The target is an OsmC family peroxiredoxin from an Anaerolineales bacterium. The site, approached here by a nanobody (VHH), spans a stretch of β-strand and the helix beside it.

Target sequence: MGFIGQNTRGGTVQMGEIDGQPGIAPMEMLLLGLAGCTGVDVAHILRKKRAHLDDLEITVRAWRADQHPKVYVEIEIQYLLWGDLKPKDVEQAIQLSEEKYCSASAMLGKTAKIHSTYKILPPEERTQ

Starting nanobody: QVQLVESGGGLVQAGGSLRLSCAASGRTSSIKYMGWFRQAPGKEREIVGAIYWEDGSTYYADSVRGRVTISRDYAQNTVYLQMNSLKPEDTAVYYCAASSALTVSRRGLPIQWDYWGQGTQVTVSS

This is the structural model for those sequences.
């Protein structure tokens, strides 16, 4: 069974499969929400530091408990950042997001161990 | 870490059937997708199909349309590829793969396949 989530601003998301069309599973939505929340924080903080961030990609991997309700018990976040960036600035941005600003991290962190890594990549041509 | 081990490959006559298996072990609770790929001699590796682990929904490449079925045994962490009406052009090394990472980016990205098996040879003779 699938669902369409929508807000009043015209945003939509398909949760699960509908009529042969794949969607995002509800538990995946929690992980994507975490990635989006911290991604916005990191980009915002780097902009305030006047860092030159060309692009940001976040991957999330998670492990669930063996017994129902099989909650997330461990979450790994990897930030891939393209730009001319100082590691210290990236580390501070991630730390501030995880410790102060990211509501999703705070919520999920009560039941899961969340750990983060990052990789700074040289600037490259963006496709948009 | 996730380890994938394929089995069930071999020699089969054209028109025949074969069932491949892939057992996953290790930290398997992170798996979101399992899939089958193949690489024929001198060609690029291509997807055959995939299954979403939680609900069992499947995808199949056009090149195998109607001739393959992917299924899973959730309790044993095993995915199967049933191939029917085999043709000589189905001859390839077949790989099992698993995807566990979700990606958020400013541009869309294809599914990242994090773990790969060693491959099993399927040979279809005329």
């Amino acid at each position: 069974m699938g669902f369409i989530g929508q807000n009043t601003r015209g945003g939509t998301v398909q949760m699960g499969e509908i009529d042969g069309q794949p969607g995002i599973a509800p538990m995946e939505m929690l992980l994507l929400g975490l990635a989006g929340c911290t991604g916005v924080d990191v980009a915002h903080i780097l902009r305030k530091k006047r860092a030159h961030l060309d692009d940001l990609e976040i991957t999330v991997r998670a492990w669930r408990a063996d017994q129902h309700p099989k909650v997330y018990v461990e979450i790994e976040i990897q930030y891939l950042l393209w730009g001319d960036l100082k590691p210290k600035d990236v580390e501070q941005a991630i730390q501030l997001s995880e410790e102060k600003y990211c509501s999703a991290s705070a919520m999920l962190g009560k039941t899961a161990k969340i750990h983060s890594t990052y990789k700074i990549l040289p600037p490259e041509e963006r496709t948009q | 870490q996730v380890q994938l081990v394929e089995s069930g490959g071999g020699l089969v006559q054209a028109g025949g059937s074969l069932r491949l298996s892939c057992a996953a072990s290790g930290r398997t609770s992170s798996i979101k997708y399992m899939g089958w790929f193949r690489q024929a001699p001198g060609k690029e590796r291509e997807i055959v199909g995939a299954i979403y682990w939680e609900d069992g929904s499947t995808y199949y490449a056009d090149s195998v349309r109607g001739r393959v079925t992917i299924s899973r045994d959730y309790a044993q962490n095993t995915v199967y590829l049933q191939m029917n009406s085999l043709k000589p052009e189905d001859t390839a090394v077949y790989y099992c793969a698993a995807s566990s990472a979700l990606t958020v980016s400013r541009r869309g990205l294809p599914i990242q396949w994090d773990y790969w098996g060693q491959g099993t040879q399927v040979t279809v003779s005329s």

On the target, the strand residues from D55 to R64 and the nearby E74 offer backbone hydrogen bonds and a mix of charged and nonpolar side chains. The helix contributes the acidic E28 and the nonpolar L31, L32 and A35. Residues are numbered sequentially along each chain, not by an antibody scheme.

All structures and binding effects described here are computed, not measured. Each mutant is made from the incumbent, the best design so far, and compared with it.

## Mutant 1: R27Y/S100Y/V104M

The binder is modified through R27Y/S100Y/V104M, and its predicted affinity for the target falls. In the starting design, R27 in CDR1 rests against target W63 and forms a salt bridge with target E74. In CDR3, S100 hydrogen-bonds to target R61, while V104 touches target A35 and pairs its backbone with that of target I58. The mutant cannot be placed reliably on the target, so its contacts are unknown and no single mutation can be blamed. The starting design remains the incumbent.

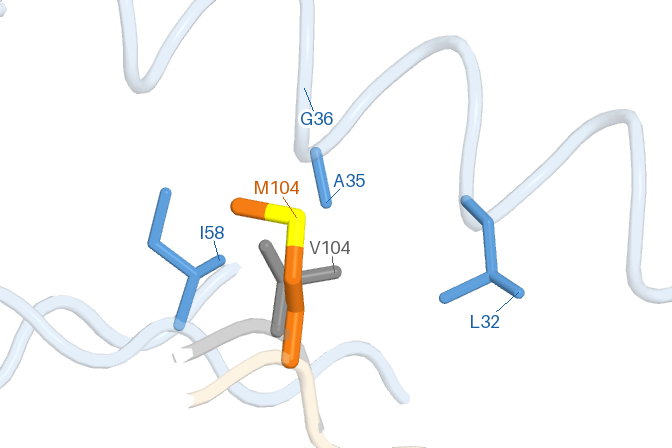
V104M with target L32, A35, G36 and I58, showing the old side chain in gray, the new one in orange and the target residues in blue. Each close-up shows one of several predicted models, with close polar atoms joined by dashes; a bond that most other predictions lack is treated as absent in the text.

## Mutant 2: K32F

What K32F does to predicted binding is strengthen it. The CDR1 lysine only grazes target E28, L31 and Y72, whereas the phenylalanine settles against E28 and L31. A flat, nonpolar ring plausibly suits the leucine and the hydrocarbon part of the glutamate. The gain comes even though binder Y52 loses its hydrogen bond to target E28 and binder T103 loses contact with target T59. K32F is carried forward.

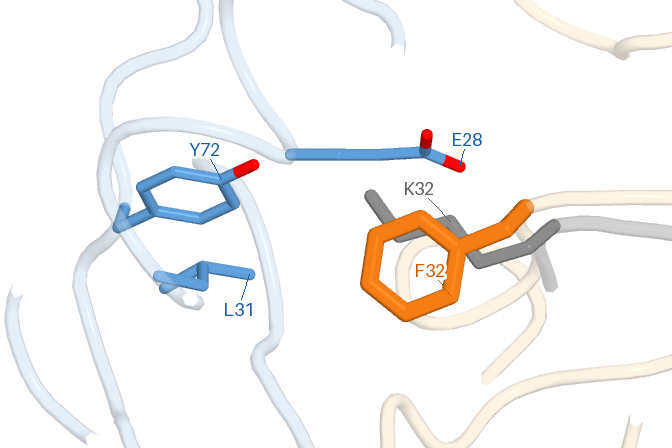
K32F with target E28, L31 and Y72.

## Mutant 3: R27Y

With R27Y, modelled binding comes out weaker than for the incumbent. Arginine can both lie against the ring of target W63 and pair with the carboxylate of target E74. Tyrosine has no charge to offer and keeps no lasting contact with the target, which probably accounts for the decline. Binder F32 also slips off target E28. R27 stays.

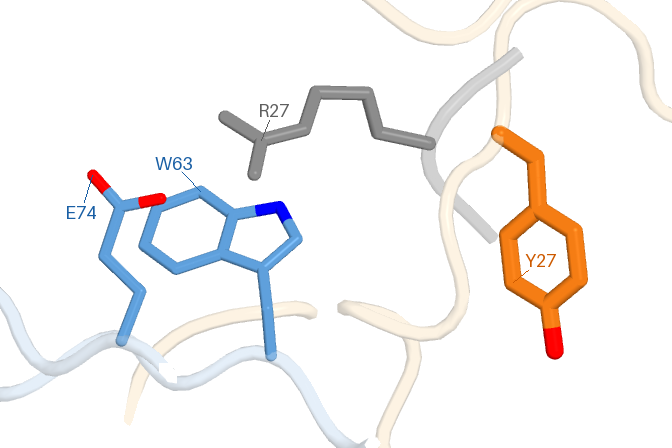
R27Y with target W63 and E74.

## Mutant 4: L102Y

With L102Y, the computed affinity of the binder stays about where it was. This CDR3 leucine sits against target E28, L31 and L32 and makes a backbone hydrogen bond with target V60. Tyrosine preserves all of that and adds a hydrogen bond to target E28. Elsewhere, binder Y33 gains contact with target E28 as binder F32 loses it, and binder T103 gains a hydrogen bond to target T59. Gains and losses may cancel, and the incumbent is unchanged.

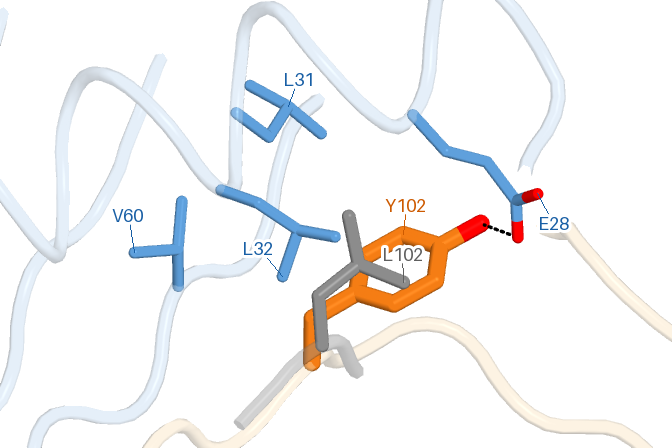
L102Y with target E28, L31, L32 and V60.

## Mutant 5: T103R

The T103R mutant's engagement with the target is predicted to intensify. Threonine at this CDR3 position merely leans on target E57, while arginine forms a salt bridge with it. No other contact changes, so matching the acidic strand residue with a long, positive side chain is the likely source of the gain. The incumbent now carries K32F/T103R.

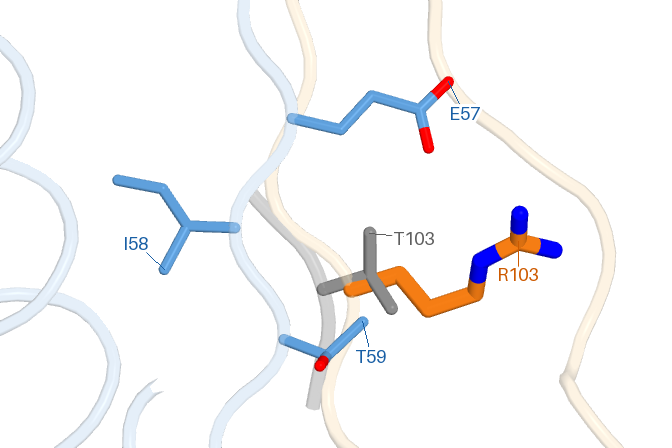
T103R with target E57, I58 and T59.

## Mutant 6: L102Y

The binder is modified through L102Y, now alongside T103R, and its predicted affinity holds roughly steady. Tyrosine again hydrogen-bonds to target E28 and keeps the contacts with target L31 and V60, and binder S100 gains a hydrogen bond to target R61. However, the tyrosine gives up the leucine's contact with target L32, and binder F32 leaves target E28. This looks like an even trade of packing for polar contacts, and the mutation is not adopted.

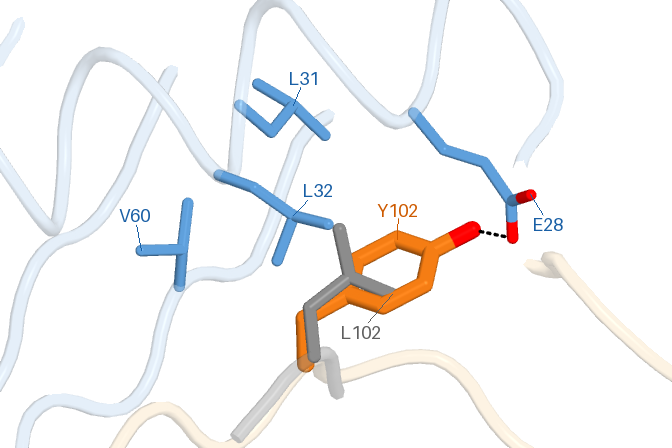
L102Y beside target E28, L31, L32 and V60.

## Mutant 7: S105F

What S105F does to modelled binding is weaken it sharply. The small CDR3 serine lies against target E57, the salt-bridge partner of binder R103. With phenylalanine, no dependable structure of the complex emerges. A bulky, nonpolar ring may not fit beside this charged pair, although there are no new contacts to confirm that. S105 is retained.

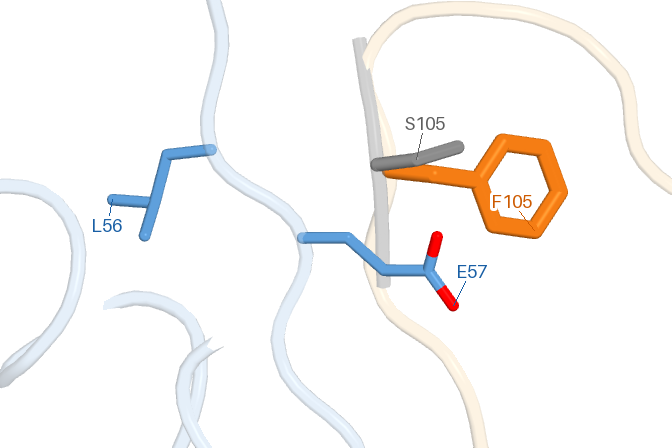
S105F with target L56 and E57.

## Mutant 8: F32E

With F32E, predicted binding comes out weaker than for the incumbent. The ring's packing against target E28 and L31 disappears, and a negative charge now sits close to that of E28. Binder Y52 also loses contact with target E28. Repulsion and lost packing probably outweigh the hydrogen bond that binder S100 gains to target R61. F32 stays.

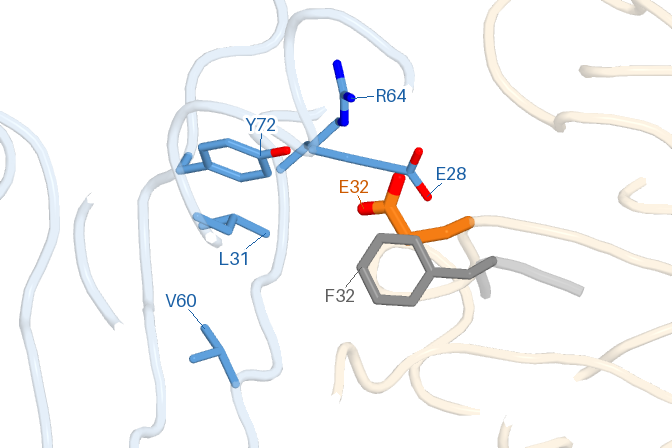
F32E with target E28, L31, V60, R64 and Y72.

## Mutant 9: S105Y

With S105Y, the expected affinity of the binder falls steeply. As with phenylalanine, replacing the serine that touches target E57 leaves the binder without a credible placement. Adding a hydroxyl to the ring does not help, which suggests that the trouble is size more than lost polarity. The incumbent is still K32F/T103R.

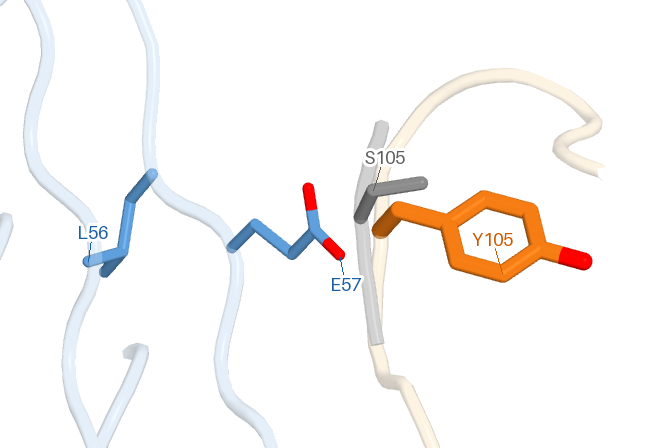
S105Y with target L56 and E57.

## Mutant 10: A101I/L102Y/G108P

The A101I/L102Y/G108P mutant is predicted to engage the target more strongly. All three mutations lie in CDR3. Binder A101 touches only target R61, while the larger, branched isoleucine also reaches target T59. Binder Y102 again gains a hydrogen bond to target E28 and gives up target L32. Binder position 108 has no stable target contact before or after, though proline may stiffen the loop.

Around them, binder S30 and S100 close in on target R61, with S100 hydrogen-bonding to it. Binder F32 loses its packing against target E28 and L31, and binder Y52 leaves target A25. L102Y alone is about neutral, which hints at a role for the other mutations or for the combination, but the credit cannot be divided. All three join the incumbent.

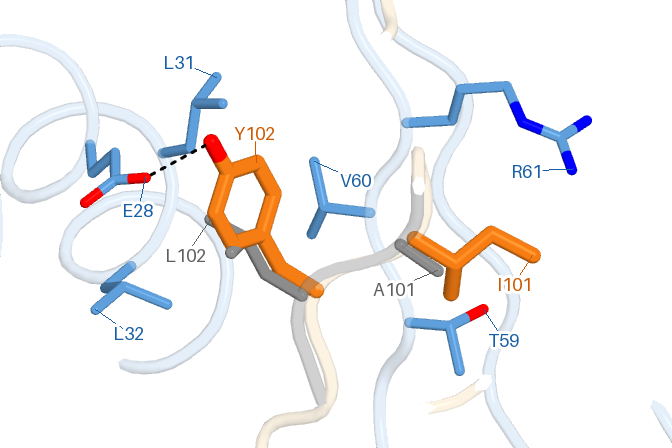
L102Y and A101I with target E28, L31, L32, T59, V60 and R61.

## Mutant 11: R27L

The binder is modified through R27L, and its computed affinity falls. In the incumbent, R27 lies against target W63, hydrogen-bonds to it through the backbone and forms a salt bridge with target E74. The shorter, uncharged leucine keeps none of this. Binder S29 and V104 also lose packing against target R64 and I58, respectively, although binder Y115 gains a hydrogen bond to target R61. Neither tyrosine nor leucine seems able to replace arginine's reach and charge, and R27 stays.

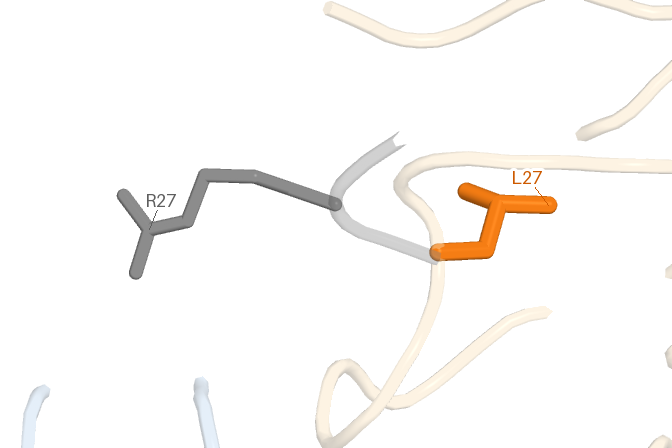
R27L, with the old binder laid onto the new pose and no target residue close enough to be drawn.

## Mutant 12: F32K/Y102L/R103T

What F32K/Y102L/R103T does to predicted binding is weaken it. These reversions leave only A101I/G108P in place. Binder T103 touches target E57 without a salt bridge, binder L102 trades the hydrogen bond to target E28 for contact with target L32, and binder K32 only brushes the target. Binder Y52 regains its hydrogen bond to target E28, but binder D55 comes near the like-charged target E17. Given mutant 5, the lost salt bridge probably contributes, though it is not isolated here. The incumbent stands.

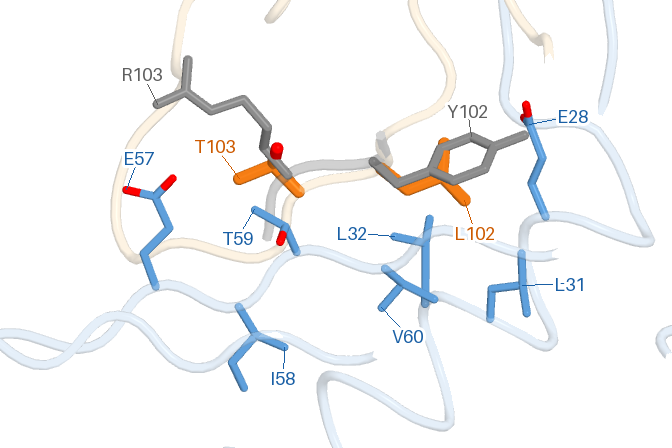
Y102L and R103T with target E28, L31, L32, E57, I58, T59 and V60.

## Mutant 13: S100R

With S100R, modelled binding comes out far weaker than for the incumbent. Serine nestles against target R61 and hydrogen-bonds to it, whereas arginine puts a second positive charge beside it. Binder S29, S30 and V104 also lose packing against target R64, R61 and I58, respectively. Repulsion and added bulk likely disturb both CDR1 and CDR3. S100 is retained.

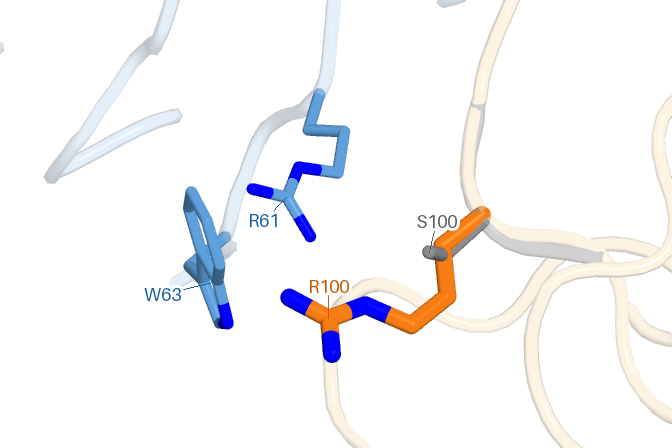
S100R with target R61 and W63.

## Mutant 14: V104Y

With V104Y, the predicted affinity stays about where it was. Valine contacts target A35 and I58. Tyrosine keeps A35 and exchanges the packing against I58 for target L32 and V60, while the backbone hydrogen bond to target I58 survives. This nonpolar patch appears to have room for a ring without rewarding it, and the incumbent keeps V104.

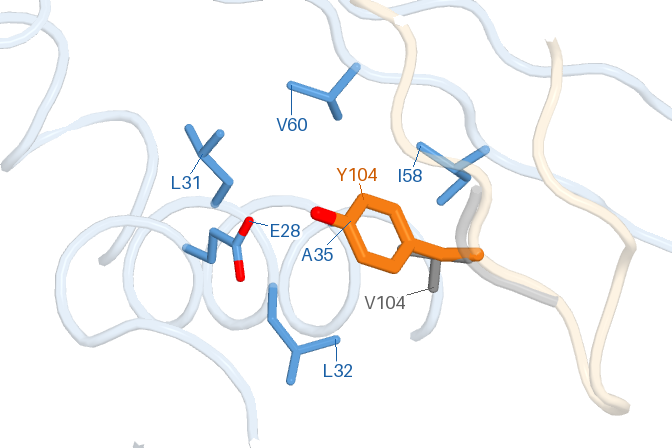
V104Y with target E28, L31, L32, A35, I58 and V60.

## Mutant 15: S30L

The S30L mutant's engagement with the target is expected to fade. The CDR1 serine touches target R61 and W63, but leucine keeps only W63. Binder S29 loses both its hydrogen bond and its packing with target R64, and binder S100 loses packing against target R61. The larger side chain may push CDR1 off the strand, a cost that a new contact between binder Y52 and target E28 does not seem to repay. S30 stays.

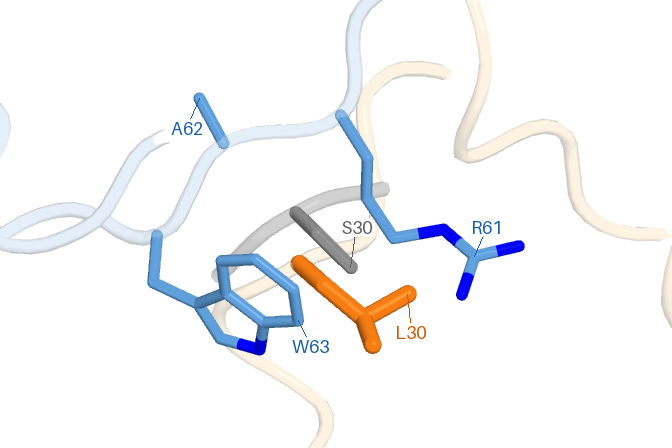
S30L with target R61, A62 and W63.

## Mutant 16: F32L

The binder is modified through F32L, and its predicted affinity falls. In this incumbent, F32 only skims target E28, and leucine makes no persistent contact, so direct contacts explain little. The ring may instead support the shape of CDR1, since binder S29 loses its hold on target R64. Binder Y52 gains a hydrogen bond to target E28 and binder Y102 gains packing against target V60, apparently without making up the loss. F32 is retained.

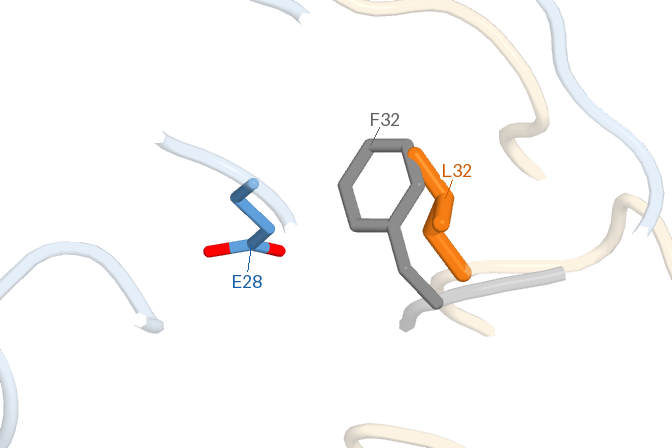
F32L with target E28.

## Mutant 17: R27I/R103Y/R106H

What R27I/R103Y/R106H does to computed binding is weaken it greatly. Binder I27 loses target W63 and E74, and binder Y103 rests on target T59 in place of the salt bridge with target E57. Binder position 106 in CDR3 stays at the fringe of target D55 and L56. CDR1 also rearranges, gaining contacts with target A62 and W63 while losing others with target R61 and R64. Removing both salt bridges is a plausible cause, but the mutations' shares cannot be separated. None is kept.

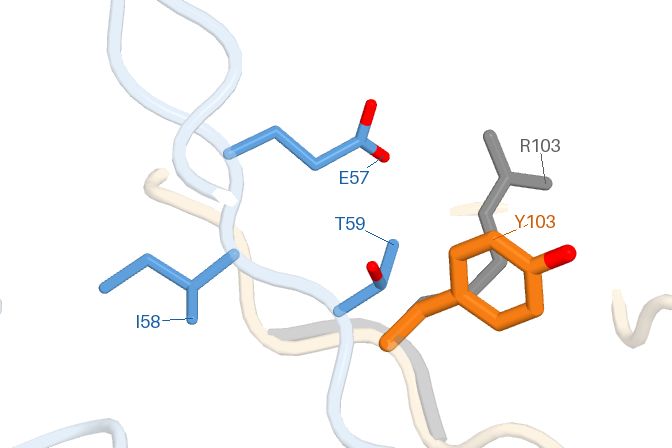
R103Y with target E57, I58 and T59.

## The final design

The best design is mutant 10, which carries K32F/A101I/L102Y/T103R/G108P relative to the start. It is predicted to bind far better than the starting nanobody, and its interface is modelled with confidence.

Final sequence: QVQLVESGGGLVQAGGSLRLSCAASGRTSSIFYMGWFRQAPGKEREIVGAIYWEDGSTYYADSVRGRVTISRDYAQNTVYLQMNSLKPEDTAVYYCAASSIYRVSRRPLPIQWDYWGQGTQVTVSS

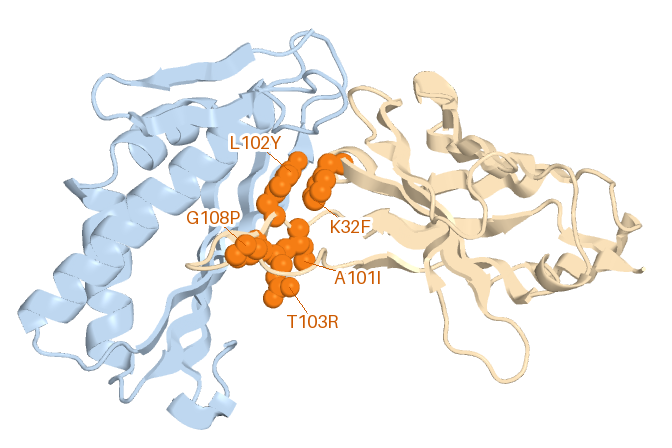
The whole final complex, with the target in pale blue, the binder in pale orange and the side chains that differ from the start as orange spheres.

## What this target wants from a binder

The predictions favor a CDR3 that runs along the target strand, with binder positions 102 and 104 making backbone hydrogen bonds to target V60 and I58. Their side chains face the helix and allow some choice: leucine or tyrosine at 102, and valine or tyrosine at 104. Arginine is favored at binder 103, opposite target E57, and at binder 27, against target W63 and E74.

Around target R61, the favored binder has small serines at 30 and 100, an aspartate at 114 that forms a salt bridge, and an isoleucine at 101. Binder I101 and P108 are supported only as part of a combination. Phenylalanine is the best residue tried at binder 32, although it ends with little direct contact.

The predictions argue against placing like charges opposite target E28 or R61, replacing the salt-bridging arginines with uncharged residues, and adding bulk at binder 30, 100 or 105, where serine fares better than every replacement tried.